The target is a bacterial Fe-S-cluster-containing dehydrogenase component.

Target sequence: MSKYMIKTNQDRCISCNACEVHCKQKNLVPPGARLGQMVTVGPLERAGRPKIMNLFMPCFHCEQPWCVAACPTEAMKRREDGIVYVDQELCVGCKACIIACPWNIPQWDETAGKVMKCDLCMDRIDRGLKPACVTACTTHALEFVSPNETSRTTRERHGQKMLLKRALR

Starting binder: QEEFERMFERTARRLLKEYGVDELSEKMRERIYRTVRRFRERFGMSFDEAAELIEEIMRPVVERERRRRRRQ

Structure prediction before any mutation:
């Protein structure tokens, strides 16, 4: 079971792209590549009105990652905590992982001749810090949580809203 | 099935000869084979498309093995 996830609260997101910019700066991402990307969904029709939603899509660090299965040199690795990353010394740049990923999350770095991918900023995680994208998000739309912590936090927020409604009556 | 396996073997042998590499490890070859077979099934690839993909994936692997042997 993956220990971590990044979740977007769309009610808080102002589409400022600070997450993408800081991800590119932290990871030295070349122009044209994005390890995490703001994705626009829609317009979707609801009650006769179009609605556009924006969400930040880094790598999902899948439980059974197709990118790991596709890598011929085993450069694509999955840690015990579920973080999926590229070992640059083993990567030969065959791009099979990009094809294998349903969302094409791994990115081509033409200068290096290798693939790069969101690794949840594992160097920061190992120091007890949060990913750069989460840290950069000033509205706190991006949350860095475990699946079980997400459930607990959701229940706590709902309960707080219920108590607040009662207090204001 | 057997036709795809024979095509894979021909392509692999040609690339190894082109780069002067005796062989790839069995583990590495098996991973490439399974990956391309899976892509062919998933994307409905023609025989020719699959052959091109095998070459694209395998070429950088073989090239790296050539470099490693030269450094030894």
């Amino acid at each position: 079971m993956s220990k971590y996830m990044i979740k977007t609260n769309q009610d808080r997101c102002i589409s400022c792209n600070a997450c993408e910019v800081h991800c590119k700066q932290k990871n030295l991402v070349p122009p044209g590549a994005r390890l995490g990307q703001m994705v626009t969904v829609g317009p979707l029709e609801r009650a006769g009105r179009p609605k556009i939603m924006n969400l930040f899509m880094p790598c999902f660090h899948c439980e059974q990652p197709w990118c790991v299965a596709a890598c011929p040199t085993e450069a694509m690795k999955r840690r015990e905590d579920g973080i999926v990353y590229v070992d640059q010394e083993l990567c030969v740049g065959c791009k099979a992982c990009i094809i294998a990923c349903p969302w094409n999350i791994p990115q081509w770095d033409e200068t290096a001749g290798k693939v790069m991918k969101c690794d949840l900023c594992m160097d920061r995680i190992d120091r007890g810090l949060k990913p750069a994208c989460v840290t950069a998000c000033t509205t706190h739309a991006l949350e860095f949580v475990s699946p079980n912590e997400t459930s607990r936090t959701t229940r706590e927020r709902h309960g707080q809203k219920m108590l607040l409604k009662r207090a204001l009556r | 099935q057997e036709e795809f396996e024979r095509m894979f073997e021909r392509t692999a042998r040609r690339l190894l000869k082109e780069y002067g590499v005796d062989e790839l490890s069995e583990k590495m070859r098996e991973r490439i084979y399974r990956t391309v077979r899976r892509f062919r099934e998933r994307f409905g690839m023609s025989f020719d498309e699959a052959a091109e993909l095998i070459e694209e994936i395998m070429r950088p692997v073989v090239e790296r093995e050539r470099r490693r042997r030269r450094r030894q």

Every structure and outcome here is computed rather than measured, so any statement about binding is a prediction.

## Position 64

We begin with R64Y, on the binder's third helix. The arginine hydrogen-bonds to the backbone of target E89 and L90 and rests against L90 and V92.

The variant ranks higher and becomes the incumbent. Tyrosine gives up those hydrogen bonds and lies against target T73 and V92. A broad ring may cover this patch better than a flexible, charged chain, although contacts also shift along the second helix.

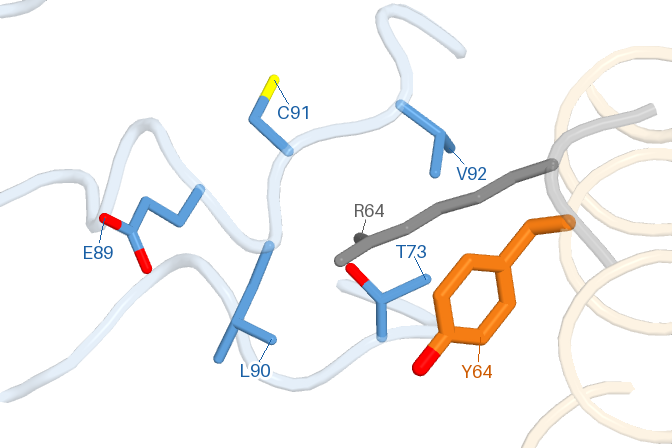
R64Y near target T73, E89, L90 and V92, with the old side chain gray, the new one orange and target residues blue. Only one of the repeated predictions is pictured each time, with dashes for its possible hydrogen bonds; only those that persist from model to model count as bonds in the text.

## Positions 31, 42 and 64

Next come R31D, R42A and Y64W. On the second helix, binder R31 forms a salt bridge with target E74 and hydrogen-bonds to the backbone of A69 and C71. Binder R42 only grazes target I99, C101 and P102, while Y64 sits against T73 and V92.

This combination ranks far lower, with no reliable placement on the target. Putting a negative charge near target E74 is a plausible cause, but the swaps cannot be separated.

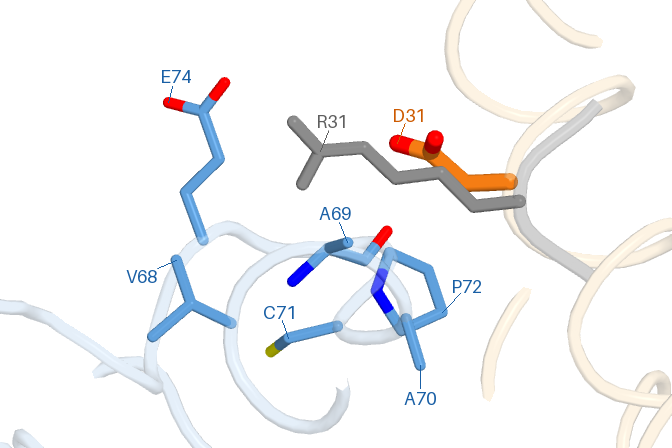
R31D laid onto the earlier pose, near target A69, C71 and E74.

## Positions 4, 27 and 28

Now take F4M, K27R and M28I. Binder F4, on the first helix, has no lasting target contact. On the second, K27 pairs with target E74 and M28 leans on target P72.

The result ranks better, and all three swaps carry forward. R27 keeps the salt bridge, I28 only brushes P72, and M4 stays out of contact. Binder R31 trades its packing on target A69 and A70 for P72 and E74. Arginine may suit the acidic partner better, though no single swap can claim the gain.

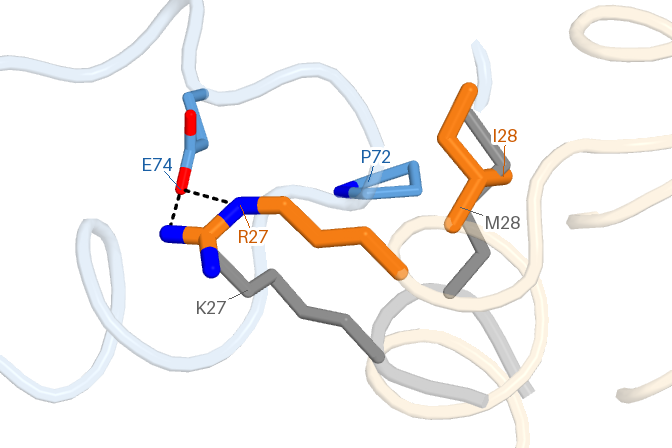
K27R and M28I beside target P72 and E74.

## Position 31

R31M comes alone. In the incumbent, this arginine bridges to target E74, lies against P72 and E74, and hydrogen-bonds to the backbone of V68 and C71.

The ranking falls far lower, and the model finds no convincing pose. Methionine is long and flexible too, but has neither charge nor side-chain hydrogen-bond donors. Arginine's polar tip therefore seems to anchor the interface.

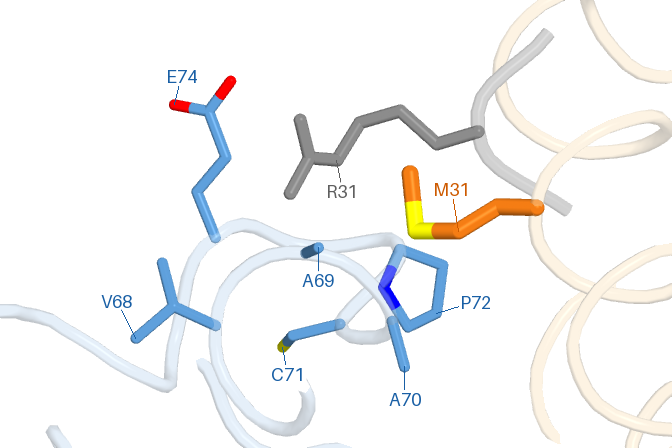
R31M near target V68, C71, P72 and E74.

## Positions 27, 42 and 56

Consider R27M, R42K and E56A. Binder R27 pairs with target E74, and R42 now rests on target W66 and hydrogen-bonds to the backbone of A100. Binder E56, on the third helix, just reaches target C94.

Together they rank far worse, leaving the pose uncertain. Methionine cannot make the salt bridge, and lysine lacks arginine's flat, hydrogen-bonding end. Either could matter, as could the loss of E56.

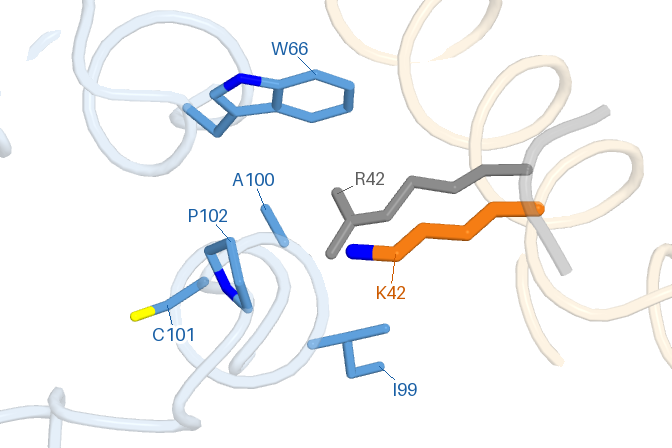
R42K near target W66, A100 and P102.

## Position 27

R27Y replaces one of the binder arginines paired with target E74.

It ranks lower. Tyrosine still lies against E74 and hydrogen-bonds to it, but the salt bridge is gone, and binder R42 loses its contact with target W66. A neutral hydrogen bond appears to be a poorer match for this glutamate than a positive charge.

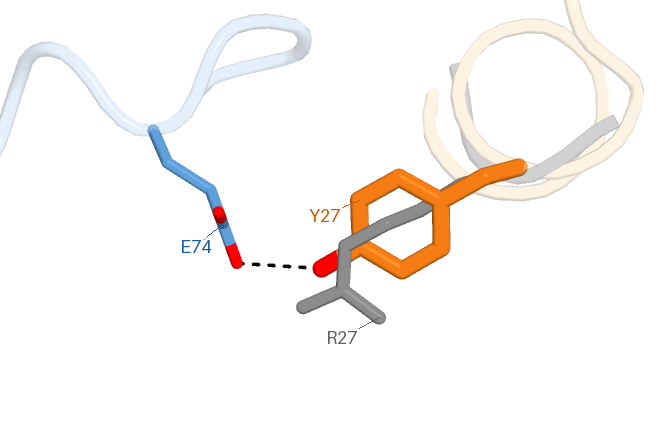
R27Y beside target E74.

## Positions 34 and 39

R34K and F39I both sit on the second helix. Binder R34 skims target A69, while F39 covers target I99 and A100.

The pair ranks worse. K34 makes no lasting contact, and I39 keeps I99 but loses A100. Binder F43 also leaves I99, and R31 loses its salt bridge. The smaller, branched isoleucine may cover this nonpolar patch less well, though R34K could share responsibility.

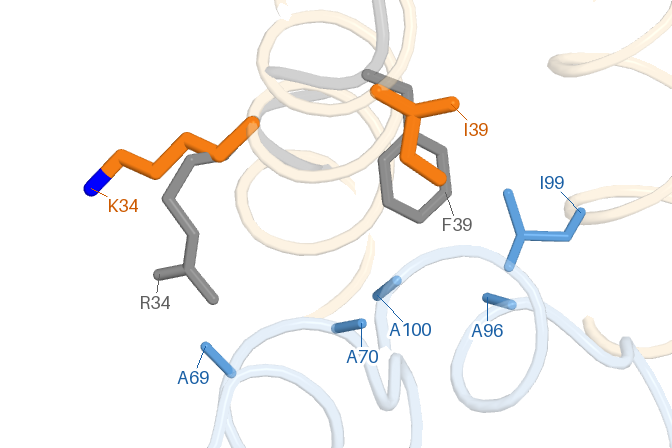
F39I and R34K near target A69, I99 and A100.

## Positions 1 and 70

Q1S changes the binder's first residue, and R70A lies near the end of its third helix. Neither original residue holds a contact with the target.

This variant ranks higher and takes over as the incumbent. The new residues also stay clear of the target, and binder P60 loses a contact with target G93. The contacts do not explain the gain.

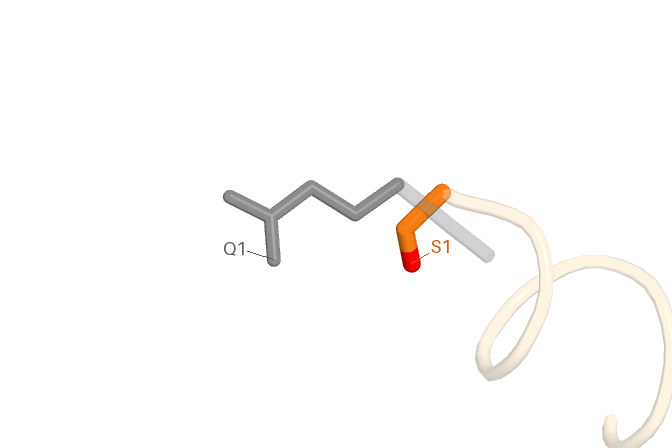
Q1S, with no target residue close enough to draw.

## Positions 36, 38 and 61

Here we have V36M and R38M on the second helix, and V61H on the third. Binder V36 has no regular target contact, R38 grazes target A69, and V61 rests on target P72.

The design ranks far lower. It adopts a different pose, with M38 against target F60 and W103, and neither M36 nor H61 in steady contact. Added bulk at binder position 36 might disturb the helices, but this variant alone cannot tell us.

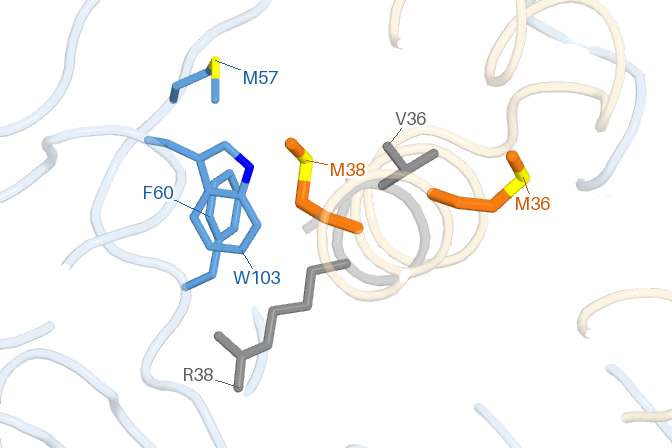
R38M and V36M, with the old binder laid onto the new pose, near target M57, F60 and W103.

## Positions 43, 53 and 56

The swaps are F43Y, L53F and E56R. Binder F43 lies against target I99, which L53 only brushes, and E56 is at the edge of target C94.

This set ranks far worse. Y43 and F53 both contact I99, and Y43 adds a hydrogen bond to its backbone. R56 has no steady partner, and binder Y64 loses the backbone hydrogen bond it has been making to target E89. Crowding or the charge reversal may outweigh the added contacts.

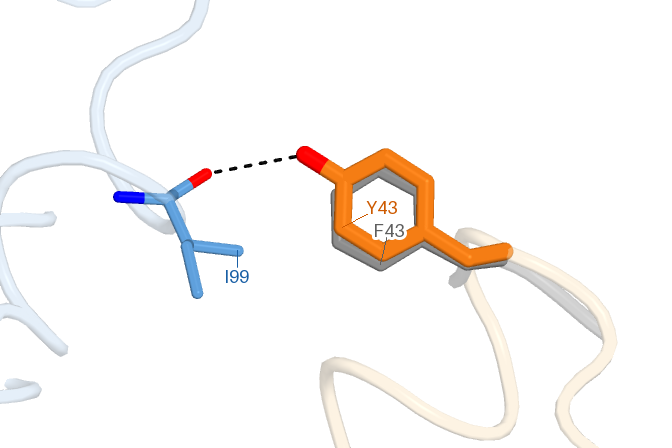
F43Y beside target I99.

## Positions 39, 56 and 64

Now try F39M, E56D and Y64K. Binder F39 covers target I99 and A100, and E56 grazes C94. Binder Y64 rests on target V92 and hydrogen-bonds to the backbone of E89.

The variant ranks far lower, with no dependable pose. Replacing aromatic rings with flexible chains may loosen both nonpolar patches, though the effect of E56D is mixed in.

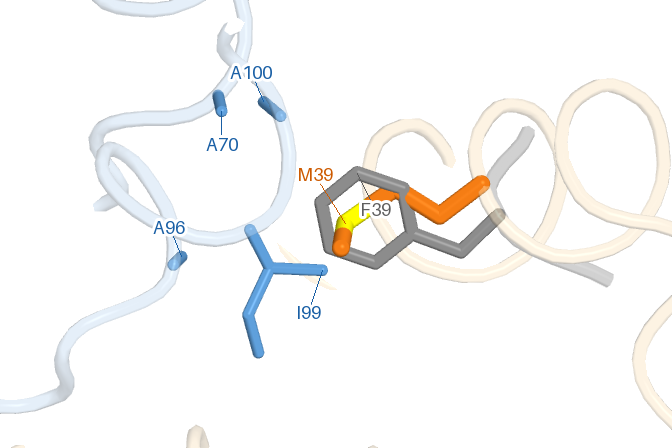
F39M near target A96, I99 and A100.

## Position 56

E56V changes only the binder glutamate that skims target C94.

The swap ranks worse. Valine has no lasting target contact, and the contacts offer little explanation. Valine is generally less comfortable in a helix than glutamate, which might contribute.

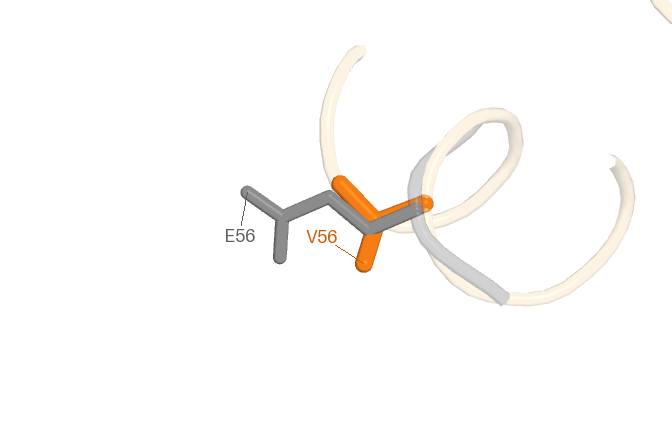
E56V, with no target residue close enough to draw.

## Position 47

F47L alters a residue on the binder's third helix that has no steady target contact.

The ranking is about level, so the incumbent stays. Leucine also remains off the interface, and presumably fills phenylalanine's nonpolar role well enough.

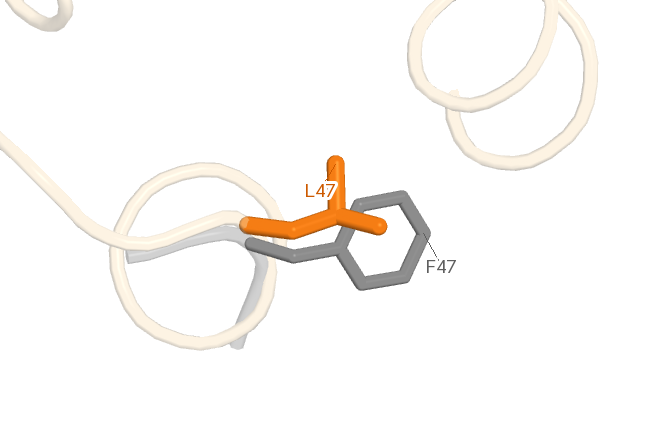
F47L, with no target residue close enough to draw.

## Positions 38 and 61

R38M and V61H return, without V36M. In the incumbent, binder R38 brushes target A69 and V61 sits on target P72.

They rank about the same and are not kept. M38 contacts target W66 and A70, while H61 spans P72, V92 and C94. Losses elsewhere, including binder F43's contact with target I99, may cancel these gains. The comparison also implicates V36M in the earlier steep drop, at least alongside these swaps.

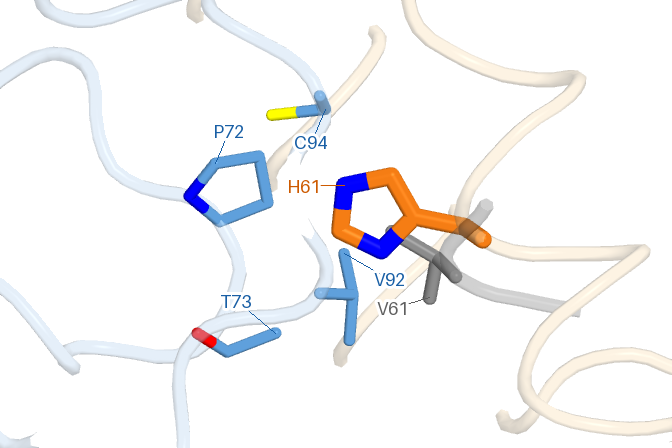
V61H among target P72, T73, V92 and C94.

## Position 38

R38M on its own replaces the binder arginine that grazes target A69.

This ranks lower. Methionine rests on target W66, so a new nonpolar contact evidently does not make up for losing arginine, for reasons the contacts leave unclear. Since the pair with V61H holds level, histidine appears to compensate in that setting.

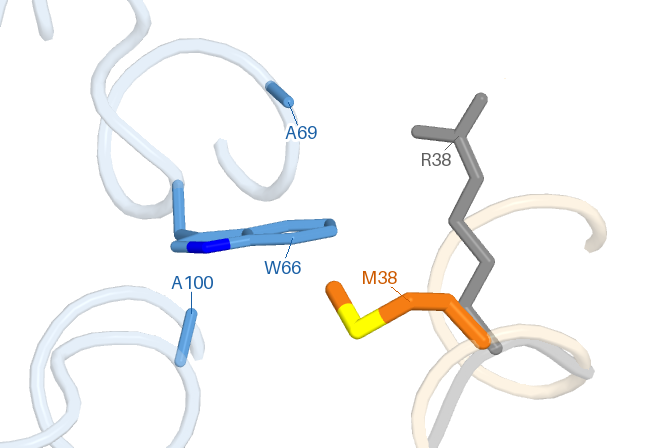
R38M near target W66, A69 and A100.

## What the predictions favor

The best design carries Q1S, F4M, K27R, M28I, R64Y and R70A. It ranks far higher than the start, and its interface is predicted with confidence.

Final binder: SEEMERMFERTARRLLKEYGVDELSERIRERIYRTVRRFRERFGMSFDEAAELIEEIMRPVVEYERRRRARQ

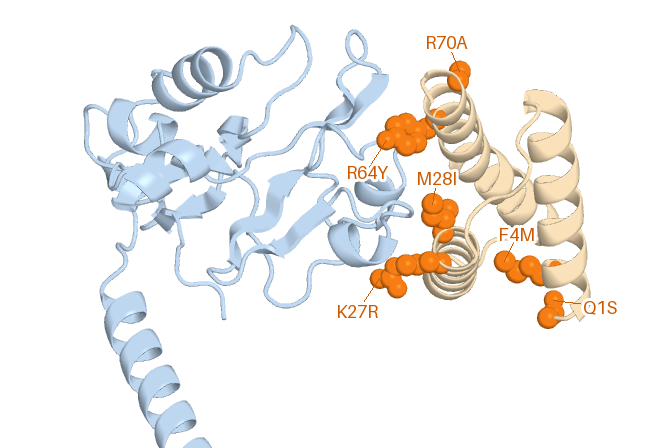
The final complex, with the target pale blue, the binder pale orange and side chains changed from the start as orange spheres.

The predictions favor positive charge facing target E74, supplied by binder R27 and R31. R31 also bonds to the target backbone, and even methionine fails to stand in for it. At binder position 64, they favor tyrosine against target V92, within reach of the E89 backbone.

Nonpolar contacts fill out the modelled interface: binder I32 and V61 on target P72, I57 and P60 around C94, and F39 and F43 on I99. Binder R34, T35 and R42 add backbone hydrogen bonds. Keeping F39, F43 and R42 looks prudent, although they are changed only in combinations.

The changes to avoid are removing the charge at binder position 27 or 31, valine at 56, methionine alone at 38, and probably extra bulk at 36. Against this target, an added contact does not by itself improve predicted binding.